# A nanobody against a T9SS type A sorting domain

A leucine on a β-strand, surrounded by other aliphatic side chains and several lysines, marked the site where a nanobody (VHH) was modelled on a T9SS type A sorting domain-containing protein from Bacteroidota.

Target sequence: MANSNLLISGSKPKNTVPELYTRTINIDNSVQVYPNPVTNNKFIVQFNQLEQGNYTIQLIDVAGRPVLQKQVNVSGDNQTQDINVNALSARGVYLVKVTDHNKKSVFSTKIVVQ

Starting nanobody: QVQLQESGGGLVQAGGSLRLSCAASGNISSILLAGWYRQAPGKERELVAGIFNDGSTIYADSVKGRFTISRDNAKNTVYLQMNSLKPEDTAVYYCAVFLNVDGSPSDDFFYWGQGTQVTVSS

Here is the predicted structure of the unmutated complex.
Amino acid sequence: MANSNLLISGSKPKNTVPELYTRTINIDNSVQVYPNPVTNNKFIVQFNQLEQGNYTIQLIDVAGRPVLQKQVNVSGDNQTQDINVNALSARGVYLVKVTDHNKKSVFSTKIVVQ
Amino acid sequence: QVQLQESGGGLVQAGGSLRLSCAASGNISSILLAGWYRQAPGKERELVAGIFNDGSTIYADSVKGRFTISRDNAKNTVYLQMNSLKPEDTAVYYCAVFLNVDGSPSDDFFYWGQGTQVTVSS
């Protein structure tokens, strides 16, 4: 009969095996940023099980001004994007924001650029 | 959608103290950074102090040792204790928050309050 695809919210299939479910339950790590502090003028944004699509990575100073932006197409289970911060004029605390194509934020964190 | 209400500004003599409050309402469960900013006439808005969800803080060099930011999570309120006030602290003070997830679509990255005037006379 028609499968109305009742897996609506989240879009991710759930594992029913406890051991595998435990390893995939770390879903609030769908976006990770490292290293923090940033000490080699580069950090990595890692995408884990995030829905496929175009995303924007923004680096924002604590005054709310965007200082760097990178668009990335997320197309795999695990994917990384290098972000080079050599061009930043100041060291210190910055905010990282990841948004989908509708500018909806799906992740943010602070980083310390040393 | 987040709404911010500042209070506690006013006129004070140099050397005096004020305590600013910023009450947040609406969809506030994911505040990453709450902060105080100020803008004097003809000047650009500048960060005064910020407090992150992990409790760490940042301060402008001009206010270190005189101002203290704090947060009461039960009241969803952020405070700025301002001691040893100087005439150069005169400005409109704005509360702002940066959310972890699901912020409003906009080109601005912060939700801003309406501002409260602080005037420090000599």

All structures and effects on binding were computed by prediction, and none was measured. A script made each variant from the best design so far, termed the incumbent. Numbering is sequential along each chain and follows no antibody scheme. Target residues are labelled as such; all others belong to the nanobody.

## The strand face and its flanking lysines

Variant 1 combined L32Y, D54S and L99G. Leu32 in CDR1 had rested against target Ser108 and Thr109, Asp54 in CDR2 had formed a salt bridge with target Lys110, and Leu99 in CDR3 had made a backbone hydrogen bond to target Ser108. In the presence of these replacements, predicted binding appeared greatly diminished. No reliable pose emerged, and added bulk, lost charge or a more flexible backbone could each have contributed.

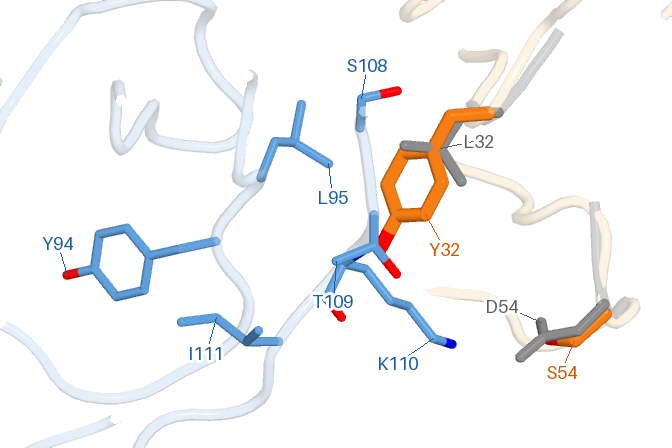
L32Y and D54S overlaid on the earlier pose, with old side chains gray, new ones orange and target residues, including Ser108, Thr109 and Lys110, blue. Only one of the repeated predictions is pictured each time, with dashes for its possible hydrogen bonds; a bond that most other predictions lack is treated as absent in the text.

Variant 2 carried F52L, I58L and F110L. Phe52 had contacted target Val93, Leu95 and Lys110, Ile58 target Val62, and Phe110 target Gly64 and Leu95. Once these replacements were made, the modelled interaction was severely undermined. The nanobody could not be placed with confidence, suggesting that hydrophobic character alone was insufficient without the right shape.

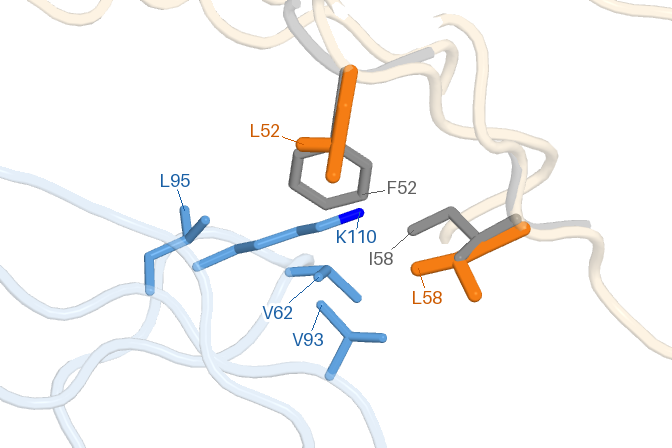
F52L and I58L overlaid on the earlier pose, with target Val62, Val93, Leu95 and Lys110.

Variant 3 carried only L33I, at a CDR1 leucine that had grazed target Leu95. Its predicted interaction lost much strength against the incumbent, and no dependable pose remained. So marginal a contact did not explain the loss, although β-branching may have disturbed the local conformation.

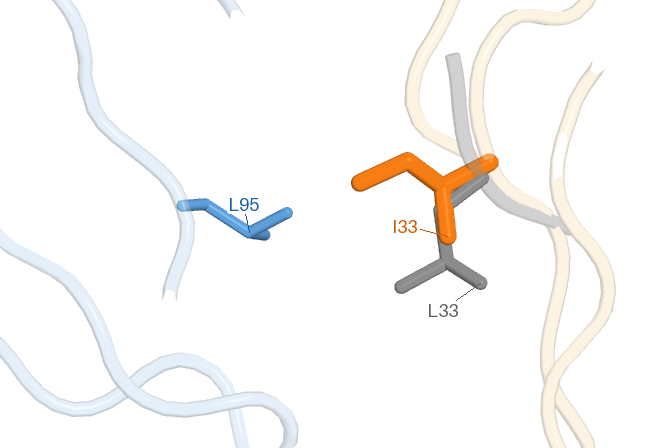
L33I overlaid on the earlier pose, with target Leu95.

Variant 4 introduced D107N in CDR3, where Asp107 had formed a salt bridge with target Lys103. Applied to this nanobody, it yielded a far looser predicted binder with no trustworthy pose. Asparagine is similar in size but neutral, so the charge may have mattered, at least within the starting loop.

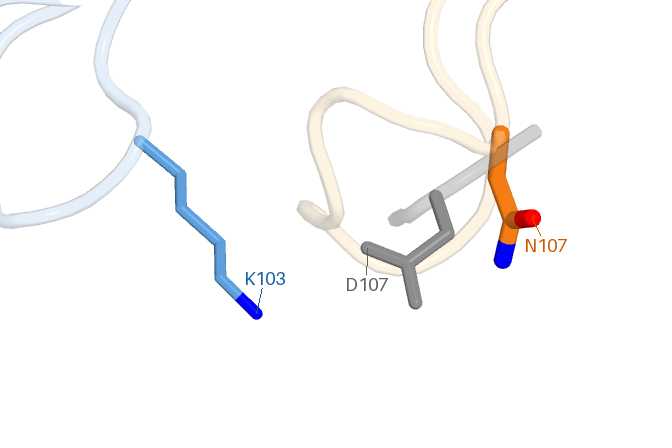
D107N beside target Lys103.

Variant 5 combined F52L, S56G and V101Q. Phe52 had covered target Val93, Leu95 and Lys110, Ser56 had hydrogen-bonded to that lysine, and Val101 had touched target Val106. The computed effect on binding, judged against the incumbent, was a large reduction, and the placement became uncertain. Both F52L variants had fared badly, which implicated the aromatic ring without isolating it.

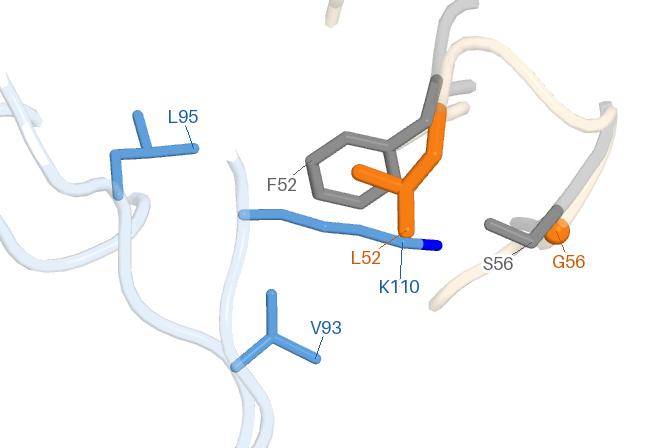
F52L and S56G overlaid on the earlier pose, with target Val93, Leu95 and Lys110.

## The rim of the interface

Variant 6 carried S56F, V101I and G103D. Ser56 had bonded to target Lys110 and Val101 had met target Val106, whereas Gly103 had no lasting partner. With these replacements present, predicted binding appeared enhanced, and the variant became the incumbent. In a shifted pose, Phe56 lay against target Val93 and Lys110, Ile101 retained target Val106, and Asp103 brushed target Lys104. Broader nonpolar coverage by Phe56 was a plausible cause, though the replacements were not tested separately.

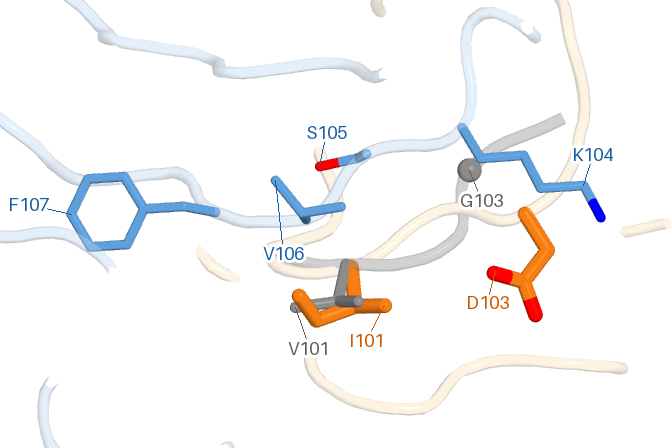
V101I and G103D with target Lys104, Ser105, Val106 and Phe107.

Variant 7 introduced S30R at a CDR1 position lacking any persistent target contact. Once it was made, the predicted interaction was preserved at about the level of the incumbent, which was retained. The pose shifted, but Arg30 likewise found no steady partner, probably explaining the indifference.

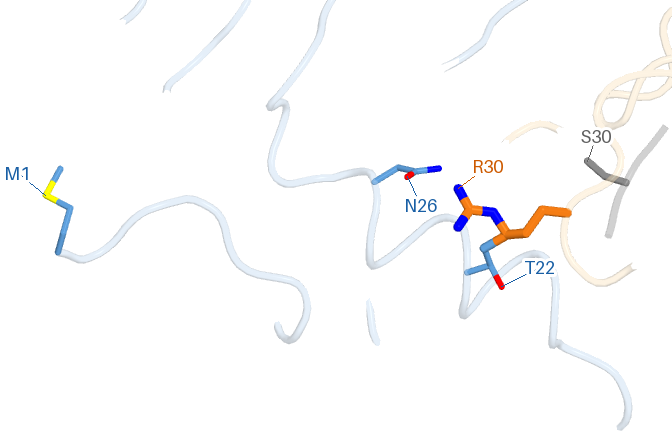
S30R with target Met1, Thr22 and Asn26.

## CDR3 along the target strands

Variant 8 combined N100L, D103S and F110H. Asn100 had made backbone hydrogen bonds to target Ser105 and Ser108, Asp103 had skimmed target Lys104, and Phe110 had covered target Gly64 and Leu95. The variant's modelled interaction lost strength against the incumbent. Leu100 bonded only to target Ser108, Ser103 remained peripheral, and His110 scarcely reached either former partner. A smaller, more polar ring may have suited that nonpolar patch poorly.

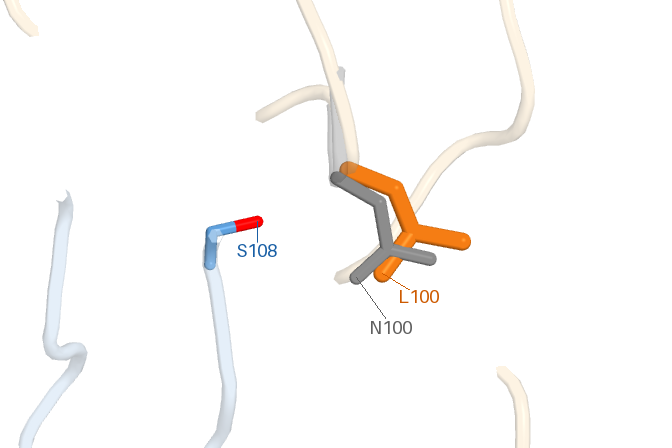
N100L beside target Ser108.

Variant 9 carried F56S, N100P and I101S. Phe56 had contacted target Val93 and Lys110, Asn100 target Ser105 and Ser108, and Ile101 target Val106. Applied together, the replacements yielded a looser predicted binder. Ser56 regained its hydrogen bond, but packing at positions 56 and 101 disappeared, as did contacts from Phe52 to target Leu95 and Asp102 to target Ser105. Pro100 lost the bond to target Ser108, possibly because proline has no backbone amide hydrogen.

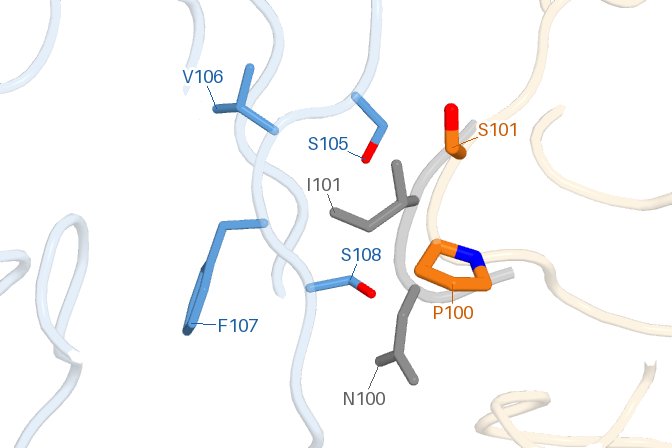
N100P and I101S with target Ser105 through Ser108.

Variant 10 combined L99D, D103G and F109Y. Leu99 had made a backbone bond to target Ser108, Asp103 had grazed target Lys104, and Phe109 had rested on target Gln58, Ile60 and Pro66. The predicted effect on binding, relative to the incumbent, was a reduction. Tyr109 kept that packing and added a hydrogen bond to target Gln58, while Asp99 only brushed target Lys97 and Gly103 had no stable contact. Positions 99, 100 and 102 each lost a backbone bond, suggesting that disturbed loop pairing outweighed the addition.

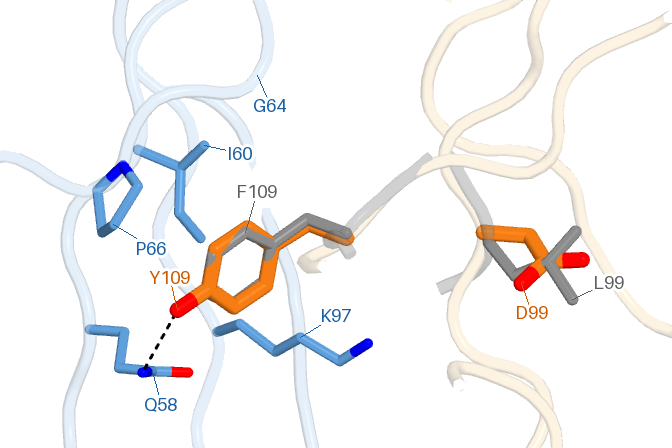
F109Y and L99D with target Gln58, Ile60, Pro66 and Lys97.

Variant 11 carried I58S, F98G and D102S. Ile58 had touched target Val62, Phe98 had nestled among target Ile60, Leu95, Lys97 and Ser108, and Asp102 had paired backbones with target Ser105. In the presence of these replacements, computed binding appeared sharply diminished, with no credible pose. Removing the central Phe98 ring was a likely but unisolated cause.

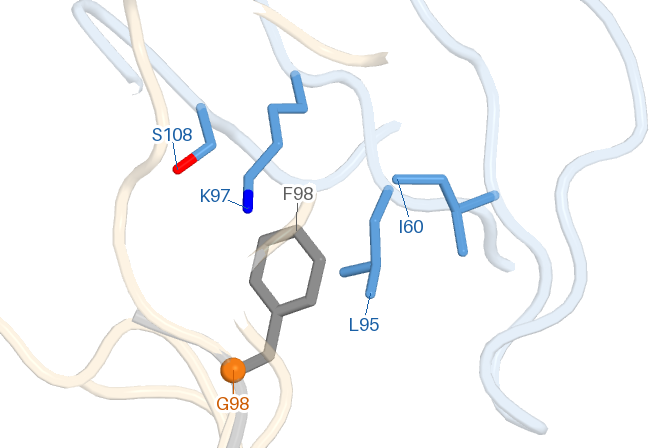
F98G overlaid on the earlier pose, with target Ile60, Leu95, Lys97 and Ser108.

## Around target Leu95 and Val62

Variant 12 introduced L33Y alone, where the incumbent's Leu33 lay against target Leu95. Once it was made, the predicted interaction was strengthened, and this variant became the incumbent. Tyr33 spanned target Val62 and Leu95, and Phe110 gained target Val62 and Ala63, although Phe56 lost target Lys110 and Asn100 its bond to target Ser105. The longer side chain, unbranched at its β-carbon, apparently helped to cover the target's strand and neighbouring loop together.

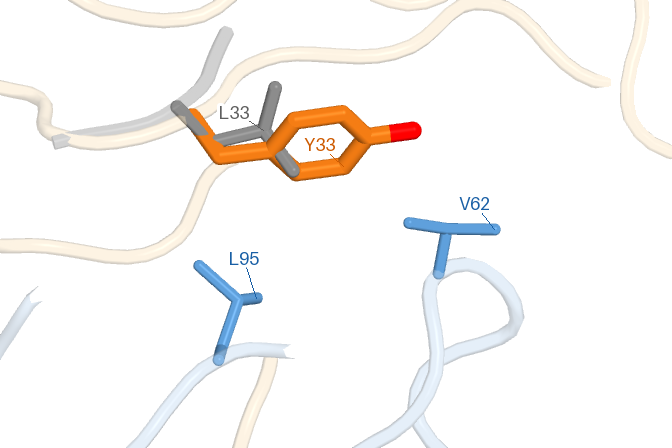
L33Y with target Val62 and Leu95.

Variant 13 combined L32Y, Y33W and F56I. Leu32 had contacted target Leu95, Ser108 and Thr109, Tyr33 target Val62 and Leu95, and Phe56 target Val93. Its computed interaction lost much strength against the incumbent, leaving no reliable pose. Two enlarged neighbours may have crowded CDR1, consistent with the earlier L32Y variant, though F56I could also have contributed.

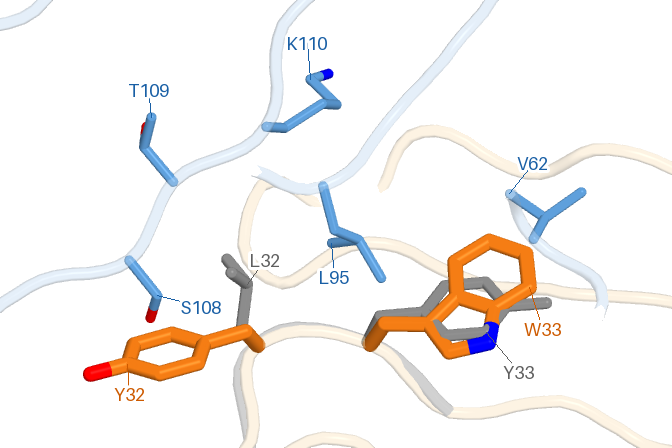
L32Y and Y33W overlaid on the earlier pose, with target Val62, Leu95, Ser108 and Thr109.

Variant 14 carried D54E, F98Y and D103E. Asp54 had paired with target Lys110, Phe98 had contacted target Ile60, Leu95, Lys97 and Ser108, and Asp103 had skimmed target Lys104 and Ser105. Applied to the incumbent, these yielded a looser predicted binder. Tyr98 kept its packing and hydrogen-bonded to target Ser108, Ile101 gained target Val106, Phe109 gained target Lys97, and Glu103 stayed marginal. However, Tyr33 left target Leu95 and the salt bridge at position 54 vanished, perhaps because glutamate was too long for that geometry.

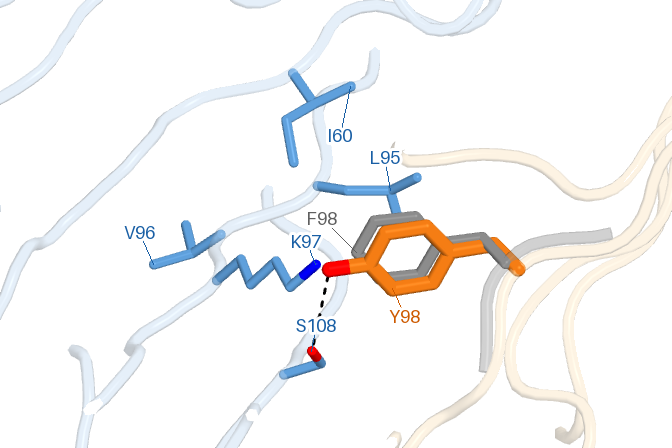
F98Y with target Ile60, Leu95, Lys97 and Ser108.

Variant 15 combined F98Y, P105T and F110W. Phe98 had the partners just described, Pro105 had grazed target Asn102 and Lys103, and Phe110 had covered target Val62, Ala63, Gly64 and Leu95. The modelled effect on binding, judged against the incumbent, was a large reduction. Tyr98 retained only target Leu95, Trp110 lost target Ala63, and Thr105 remained peripheral. Tyr33 again left target Leu95, while Phe109 exchanged target Gln58 and Ile60 for target Lys97. The larger side chains may have displaced the aromatic cluster.

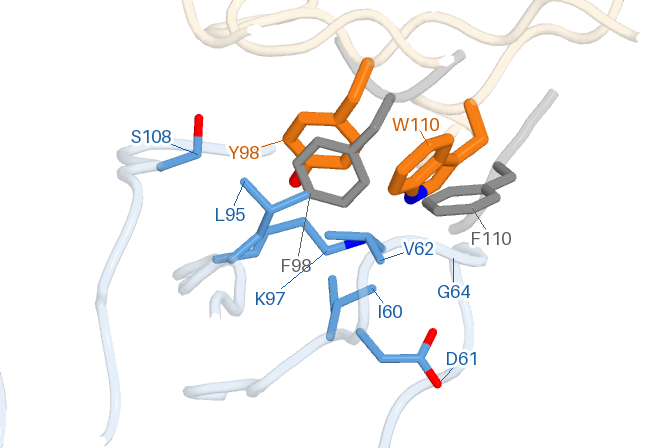
F110W and F98Y with target Ile60, Val62, Gly64 and Leu95.

## CDR3 near target Lys103

Variant 16 carried N100L, S106P and D108G. Asn100 had made a backbone bond to target Ser108, while Ser106 and Asp108 had lightly touched target Lys103 and Lys97, respectively. In the presence of these replacements, predicted binding appeared enhanced, and all were carried forward. The pose shifted, Leu100 kept the backbone bond, and Pro106 and Gly108 made no lasting contacts. Asp107 lost its salt bridge to target Lys103, which was evidently dispensable here despite the D107N result. The contacts did not explain the gain, though proline and glycine may have reshaped the loop.

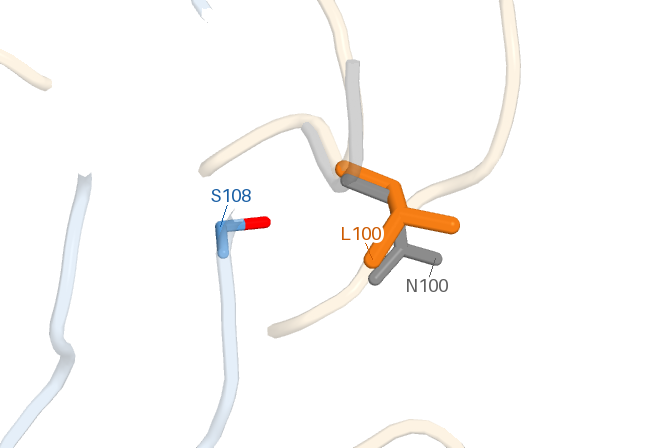
N100L with target Ser108.

## The whole interface

Variant 16 was the best design overall, carrying L33Y, S56F, N100L, V101I, G103D, S106P and D108G. It was predicted to bind far better than the starting nanobody, through a confidently modelled interface.

Final nanobody: QVQLQESGGGLVQAGGSLRLSCAASGNISSILYAGWYRQAPGKERELVAGIFNDGFTIYADSVKGRFTISRDNAKNTVYLQMNSLKPEDTAVYYCAVFLLIDDSPPDGFFYWGQGTQVTVSS

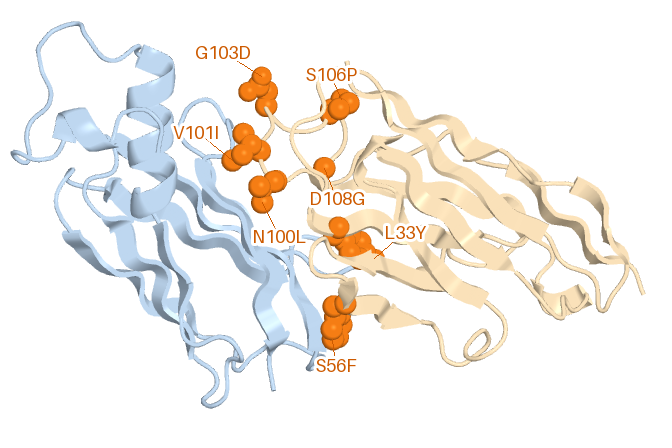
The final complex, with the target pale blue, the nanobody pale orange and side chains that differ from the start as orange spheres.

The predictions favored a closely fitted, largely aromatic cover over target Leu95, formed by Leu32, Tyr33, Phe52, Phe98 and Phe110. Around it, framework Tyr37 and CDR2 Ile58 held target Val62, Phe56 met target Val93, and Phe109 lay over target Ile60 and Pro66. The favored polar contacts were a short acidic side chain at position 54 for target Lys110, a hydrogen bond from Tyr37 to the backbone of target Val62, and a backbone bond from position 100 to target Ser108, which asparagine or leucine could supply.

The predictions disfavored isoleucine at position 33 and, in the starting loop, neutralizing Asp107. Less directly, since the evidence came from combined replacements, they argued against removing the rings at 52 or 98, enlarging Leu32, Tyr33, Asp54 or Phe98, substituting Phe110, and placing glycine or aspartate at 99 or proline at 100.